Fitting a nanobody to FAM33A

The surface this nanobody covers on FAM33A, a protein from Caerostris, is made of two helical stretches and a loop near the N-terminus. Leucine and methionine side chains lie between glutamates on the helices, while the loop is rich in basic residues.

Target sequence: MYKNRKRNFQHLVQLIEEIESTFLYASNSFDCLRQELNAHTSLDPEKLTACDCRVREQDSKTLLKVLQEHRKMTEELKELCKMIVCEVKDYNHPALLNRQKDINLKITELLDNLSHEELQVDQYQIKLFRQISSTIAKSE

Starting nanobody: EVQLVESGGGLVQAGGSLRLSCVASGIDVDEDLMAWYRQPPGNERDWVATIFKSLKLYADSVKGRFTVSRDNAKNTLYLQMNSLEPEDTATYYCWDSDNDIWGQGTLVTVSS

Modelled complex:
Amino acid sequence: MYKNRKRNFQHLVQLIEEIESTFLYASNSFDCLRQELNAHTSLDPEKLTACDCRVREQDSKTLLKVLQEHRKMTEELKELCKMIVCEVKDYNHPALLNRQKDINLKITELLDNLSHEELQVDQYQIKLFRQISSTIAKSE
Amino acid sequence: EVQLVESGGGLVQAGGSLRLSCVASGIDVDEDLMAWYRQPPGNERDWVATIFKSLKLYADSVKGRFTVSRDNAKNTLYLQMNSLEPEDTATYYCWDSDNDIWGQGTLVTVSS
Repeated sequence: MYKNRKRNFQHLVQLIEEIESTFLYASNSFDCLRQELNAHTSLDPEKLTACDCRVREQDSKTLLKVLQEHRKMTEELKELCKMIVCEVKDYNHPALLNRQKDINLKITELLDNLSHEELQVDQYQIKLFRQISSTIAKSE
Repeated sequence: EVQLVESGGGLVQAGGSLRLSCVASGIDVDEDLMAWYRQPPGNERDWVATIFKSLKLYADSVKGRFTVSRDNAKNTLYLQMNSLEPEDTATYYCWDSDNDIWGQGTLVTVSS
């Protein structure tokens, strides 16, 4: 069976550097998105009209889609980072291995944060729906 | 038989553009980790760009000028090269990391 070392050492270093650079961009993009999410969910649905709740429900769907796109990209970055781990170990280069482990942890933390924000948006949508339903019931 | 065939190389003026193609046969390269390398005359093979699923990674020397892409329907990897410089003169190779297969290369010559 053909057994092959898929990447030379220079290519592994380049991949790790690009993974780190891509992570930094993704992390900065998430920080900006989280500020928008915080502003969006800061208004209590019980203090909004049904019309305002319907508008915010649409905005929530858009923000959730953006979050899901960020998560997909970050998952692909994690897959790439994990895929090279065996080759990094084979070179027996402790500094490079530590660098790969560190960026893998950072990517995992970003994924956890993205999942948390998705849950927050989902729960906010439930509150918006409850407010809309409550308003309709009272007008009858 | 698994094969990668590059094409699209040629002579171009500095500042010009070329698009290289790498057609895969005998394998499905969808979602494979694939890369472009180049070998300048008399020099070692250098990394240019990598694609993995939707991720695209570039060497600093080509960032902003080159774009890697993939067309799954044609089982083809592309390298769009813009703002070409004489230092981009090289034989360009397509590599499928998952299968460890190289193409035969396509020559790009950039004249000043």

Every structure and outcome here comes from computation rather than from an experiment. Residues are numbered sequentially along each chain, not by an antibody scheme. All mutations are in the binder, and each mutant is built from, and compared with, the best design so far.

1. What does L57Q, in CDR2, do to the complex? Prediction: It strongly destabilizes it. L57 rests against target E18, and with glutamine the binder has no reliable placement. The side chains are similar in size, so the position probably needs a nonpolar one. Leucine stays.

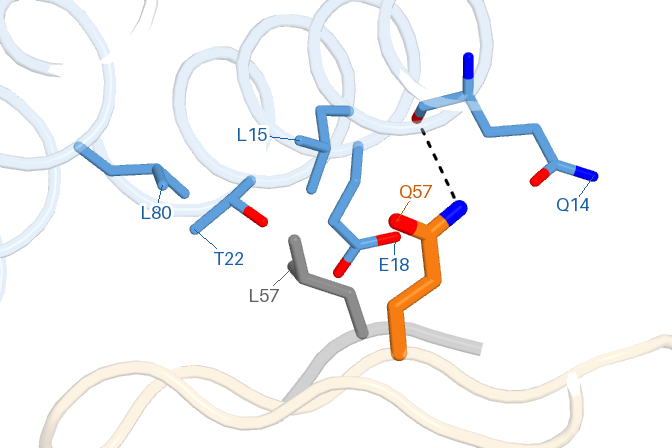
L57Q with target L15, E18 and L80; in close-ups the old side chain is gray, the new one orange and target residues blue. These views use one predicted model apiece and draw its polar contacts as dashes; the text goes by what most predictions agree on, which may be fewer bonds.

2. How does the complex respond to S54T, also in CDR2? Prediction: Its stability is essentially unchanged. Threonine keeps the hydrogen bonds that serine makes to target E76 through both backbone and side chain. The extra methyl group seems to add nothing, and S54 is retained.

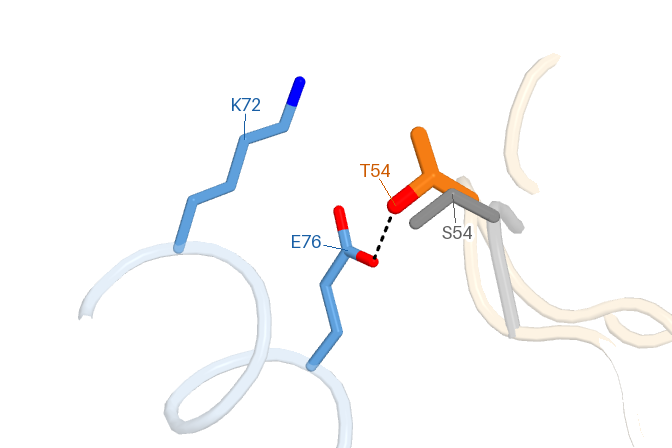
S54T with target K72 and E76.

3. What follows from W95R in CDR3? Prediction: The complex is destabilized. W95 lies against target R7, and the mutant's position on the target is uncertain. An aromatic ring is a good partner for arginine, whereas another arginine would probably repel it. W95 stays.

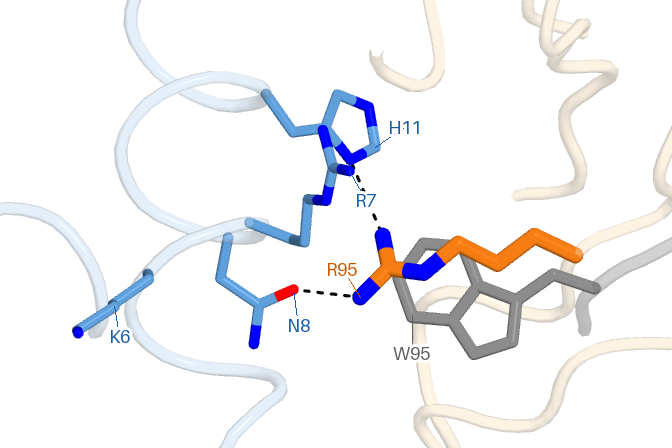
W95R with target K6, R7, N8 and H11.

4. What happens when K53L in CDR2 is paired with S97F in CDR3? Prediction: The pair destabilizes the complex and is dropped. K53 touches target E76 and forms a salt bridge with target E79, while S97 has no steady partner. The mutant has no dependable binding geometry. Losing the charge pair is a plausible cost, but the mutations' effects cannot be separated here.

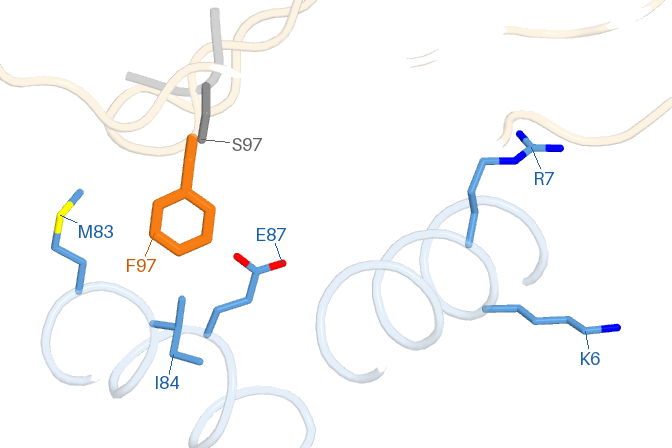
S97F with target K6, R7, M83 and E87.

5. What if S54N puts an amide in place of the CDR2 hydroxyl? Prediction: This destabilizes the complex. Serine hydrogen-bonds to target E76, but with asparagine no clear docking emerges. Since threonine is tolerated, the site may need a hydroxyl close to the backbone. S54 remains.

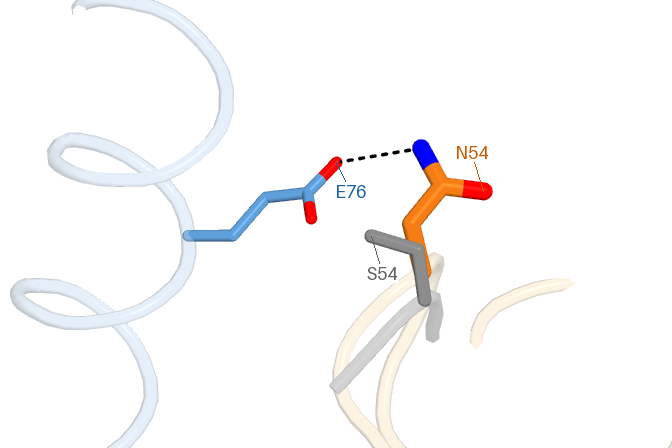
S54N with target E76.

6. How does L33R, which brings a positive charge to CDR1, fare? Prediction: It strongly stabilizes the complex. Arginine keeps leucine's contacts with target L80 and M83 and adds a salt bridge to target E87. Its long stem apparently stands in for leucine while its tip reaches the acid. Binder R45 also gains contact with target Y2, and binder L55 with target L80. This becomes the best design so far.

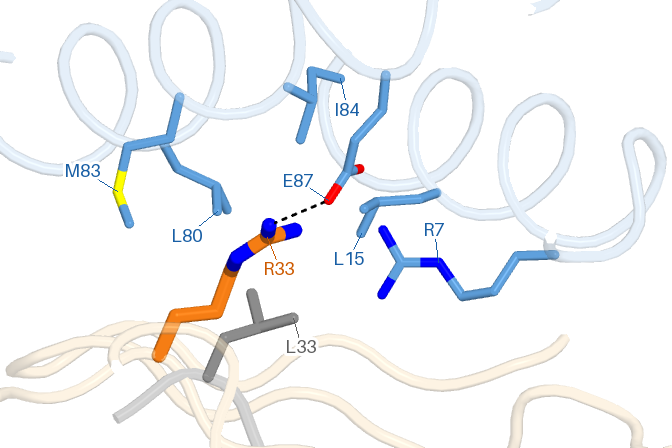
L33R with target R7, L80, M83 and E87.

7. What comes of combining R33Q in CDR1 with L57M in CDR2? Prediction: The complex is stabilized, and both mutations are carried forward. Q33 gives up target E87 and M83, stays against target L80 and hydrogen-bonds to target R7. M57 adds target I19 to leucine's contacts with E18 and L80. Binder S97 now bonds to target R7 too, although binder R45 loses target Y2 and binder W47 loses target L15. A better hold on the basic loop may outweigh the losses, but neither mutation can be credited alone.

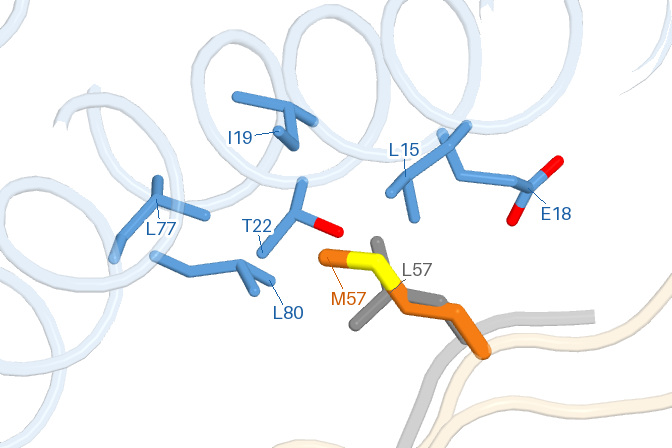
L57M with target E18, I19 and L80.

8. What does S97F do by itself in this design? Prediction: It greatly destabilizes the complex. Phenylalanine cannot make serine's hydrogen bond to target R7, and the binder's placement becomes unreliable. The missing hydroxyl, the added bulk or both could be responsible. S97 is kept.

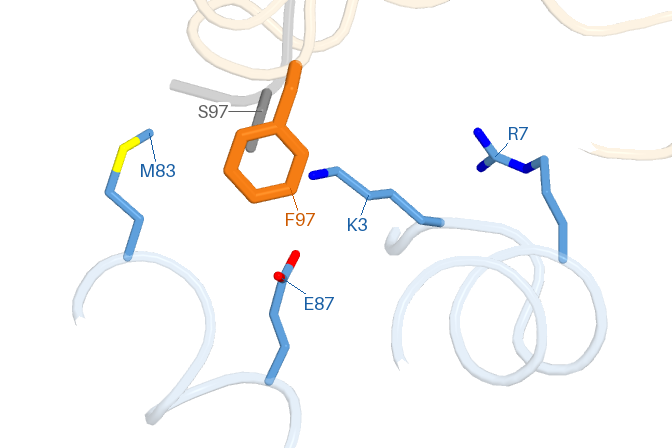
S97F with target K3, R7, M83 and E87.

9. What if S97F is accompanied by D28T and D32H in CDR1? Prediction: The complex is strongly destabilized, and the mutant is discarded. Neither CDR1 position has a steady target contact before or after. F97 trades the hydrogen bond with target R7 for contact with target L12, I84 and E87, which suggests that new packing is a poor substitute for the link to the loop.

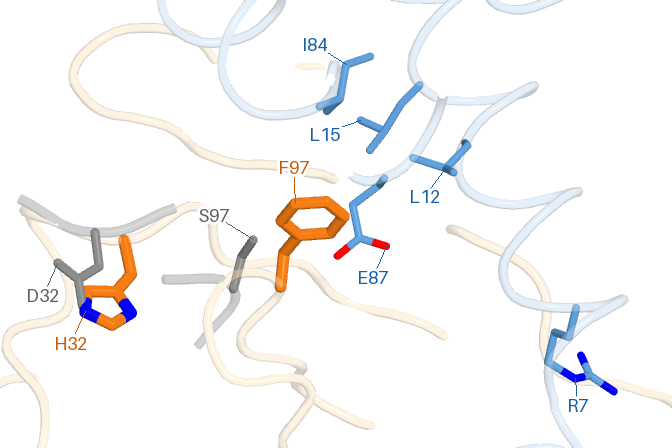
S97F and D32H with target R7, L12, I84 and E87.

10. How does a branched aliphatic side chain, S97I, perform in CDR3? Prediction: It sharply destabilizes the complex. The hydroxyl that bonds to target R7 is gone, and no trustworthy arrangement is found. The trouble at position 97 therefore seems to extend beyond aromatic rings. Serine stays.

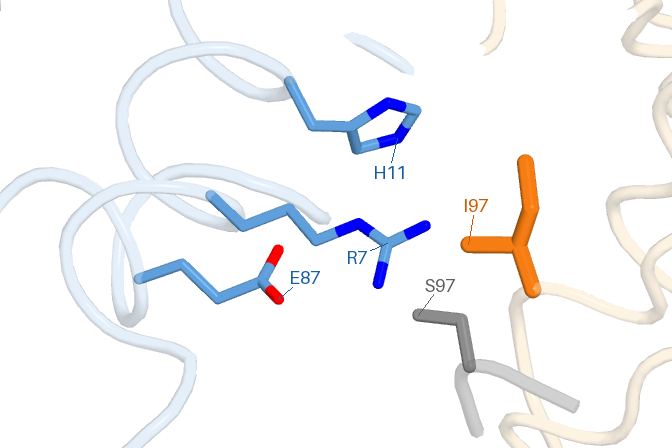
S97I with target R7, H11 and E87.

11. What is the effect of F52Y, L55I and M57L together in CDR2? Prediction: They stabilize the complex, and all are carried forward. Y52 keeps the ring's contacts with target E76, E79, L80 and M83 and adds a hydrogen bond to E79. I55 touches target M73, E76, L77 and L80, as leucine does, while L57 lets go of target I19. Binder W47 regains target L15, and binder D100 meets target K6. Tyrosine suits a nonpolar patch edged by an acid, though its share of the gain is not isolated.

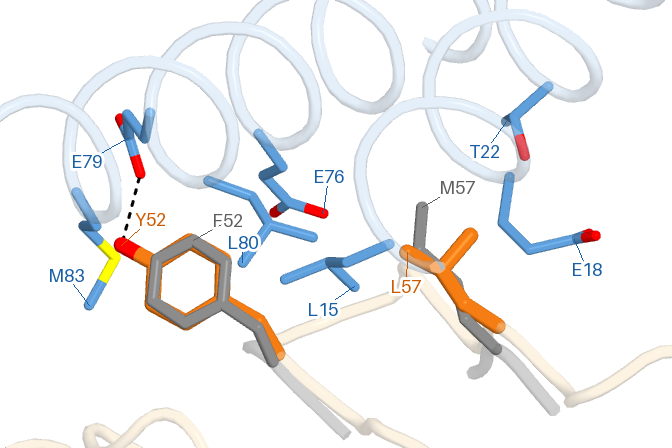
F52Y and M57L with target E18, E76, E79, L80 and M83.

12. What results from T50S and Y52K in CDR2 with N99F in CDR3? Prediction: The set strongly destabilizes the complex and is not kept. T50 only grazes target L15 and N99 has no steady partner, whereas Y52 spreads over target E76, E79, L80 and M83. The mutant cannot be placed with confidence. Loss of the ring is the likeliest cause, even though lysine complements the nearby acids, but the other mutations may contribute.

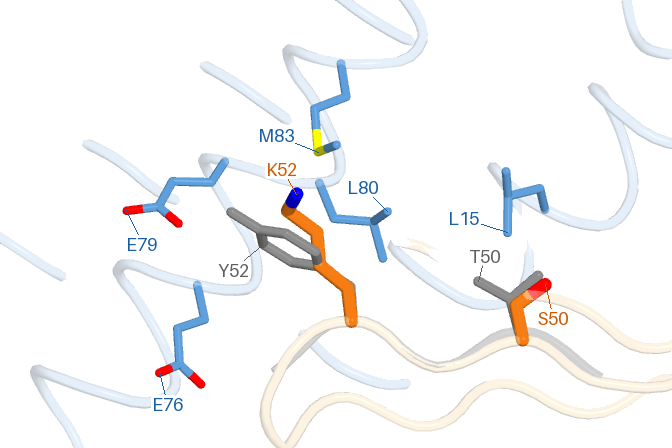
Y52K and T50S, laid onto the earlier design's pose, with target L15, E76, E79, L80 and M83.

13. How do L57M in CDR2 and S97F in CDR3 behave together? Prediction: They destabilize the complex severely, so both are dropped. M57 again reaches target I19. S97, whose backbone now hydrogen-bonds to target K6, gives way to a ring that leans on target M83, and binder I55 loses target M73. Methionine is part of the favorable mutant 7, while S97F alone is costly in mutant 8, so suspicion falls mainly on S97F.

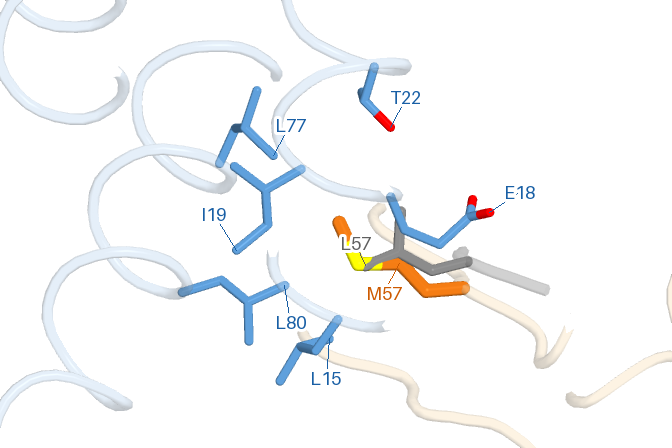
L57M with target L15, E18, I19 and L80.

14. What do Y52G and I55L in CDR2 do alongside S97G in CDR3? Prediction: They greatly destabilize the complex, and none is retained. G52 merely brushes target E76, and G97 exchanges the bond to target K6 for a faint touch on target M83. L55 keeps isoleucine's partners and adds a backbone hydrogen bond to target E76. The binder shifts: its R45 and D46 bond to target N8, its Q33 leaves target R7 for M83, and its Y37 and R45 lose target H11. The glycines may remove support that holds the binder in register.

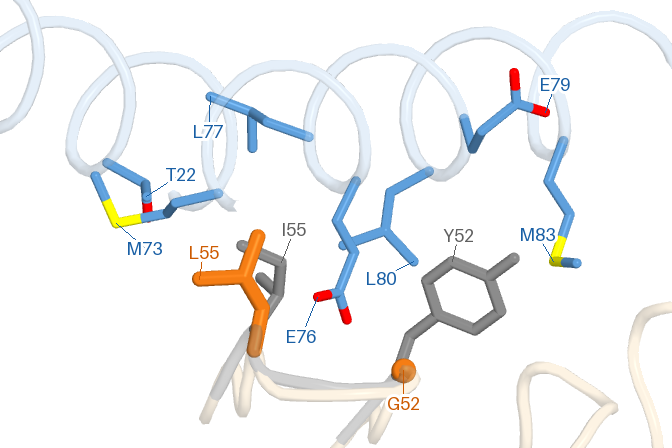
I55L and Y52G with target M73, E76, L77 and L80.

15. Where do L57F in CDR2 and S97R and D100P in CDR3 leave the complex? Prediction: It is strongly destabilized, and the mutant is set aside. F57 adds target L15 and I19. R97 lies against target M83, bonds to its backbone and forms a salt bridge with target E87. However, positions 97 and 100 both release target K6, binder Y37 and R45 lose target H11, and binder W47 loses target E18. The new contacts apparently cannot repay these losses near the target's N-terminus.

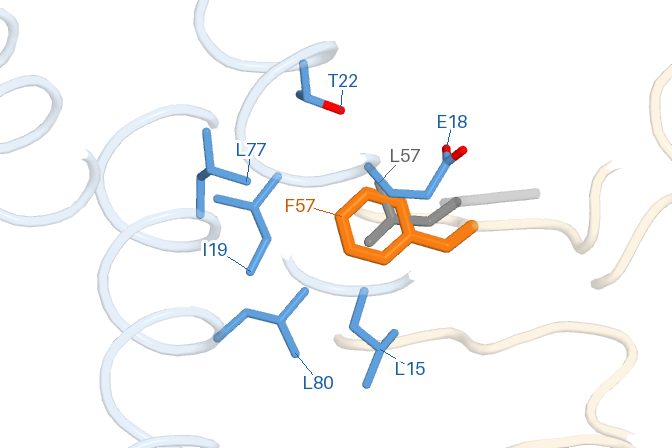
L57F with target L15, E18, I19 and L80.

16. What happens with Q33L in CDR1 and L57F in CDR2? Prediction: A large destabilization follows, and neither mutation is kept. L33 gains target M83 but cannot hydrogen-bond to target R7, while F57 again adds target L15 and I19. Binder Y37 gains a hydrogen bond to target H11, but binder R45 and W47 lose H11, and W47 also loses target L15. Both mutants carrying F57 disturb framework contacts, hinting that the ring is too bulky, although it is never tested alone.

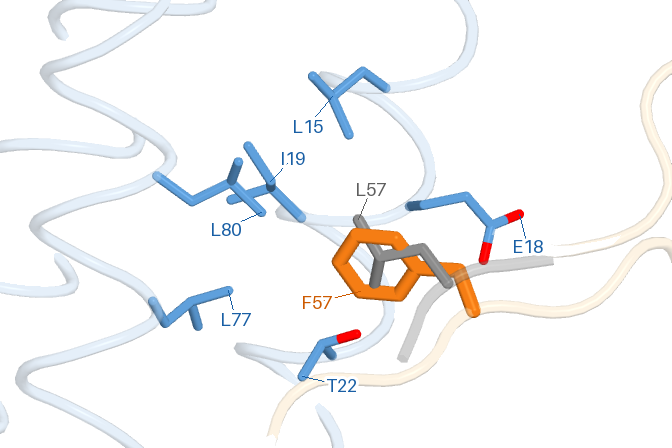
L57F with target L15, E18, I19, T22 and L80.

17. What does I55L do alone in CDR2? Prediction: It destabilizes the complex, so isoleucine stays. Leucine still meets target E76, L77 and L80 but loses target M73. Since leucine does reach M73 in some other designs, isoleucine's advantage probably lies in how its branched shape fits these particular surroundings. The result suggests that L55I contributes to the gain in mutant 11.

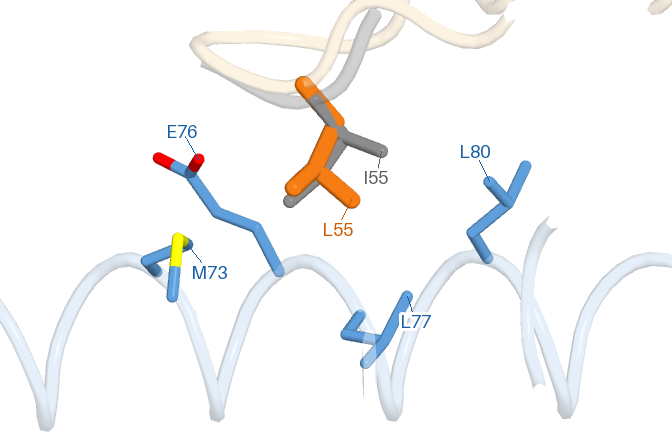
I55L with target M73, E76, L77 and L80.

The best design overall is mutant 11, which differs from the start by L33Q, F52Y and L55I. It is predicted to form a far more stable complex than the starting nanobody, and its interface is modelled with confidence.

Final sequence: EVQLVESGGGLVQAGGSLRLSCVASGIDVDEDQMAWYRQPPGNERDWVATIYKSIKLYADSVKGRFTVSRDNAKNTLYLQMNSLEPEDTATYYCWDSDNDIWGQGTLVTVSS

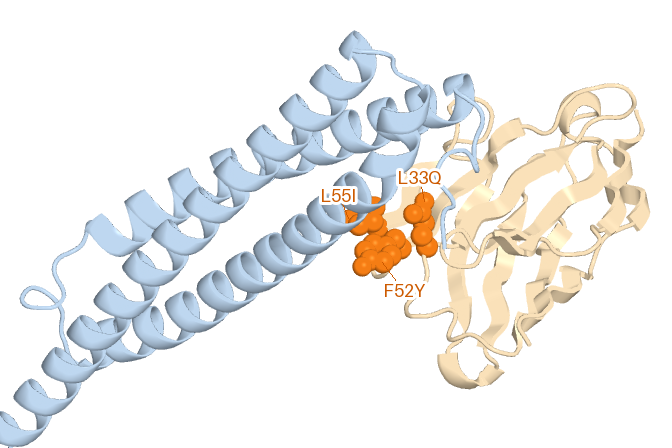
The whole final complex, with the target pale blue, the binder pale orange and the side chains that differ from the start as orange spheres.

On the target's helices, the predictions favor nonpolar packing bordered by partners for the glutamates. CDR2 supplies much of this: a tyrosine at 52 over target L80 and M83 that also bonds to target E79, a lysine at 53 beside the same acid, and serine or threonine at 54 for target E76. Isoleucine is preferred at 55, against target M73 and L77, and a medium-sized nonpolar residue such as leucine or methionine at 57. In the binder's framework, Y37, R45 and W47 hold the region around target H11, and K63 pairs with target E18.

At the target's basic loop, the predictions favor glutamine at binder position 33, tryptophan at 95 and serine at 97, which between them engage target K6 and R7. They disfavor glutamine at 57, asparagine at 54, arginine at 95 and bulky nonpolar residues at 97. Less certainly, because only combined mutations test them, they also disfavor phenylalanine at 57 and removal of the ring at 52. Extra contact with the helices is not expected to help when it costs the binder its hold on target K6, R7 or H11.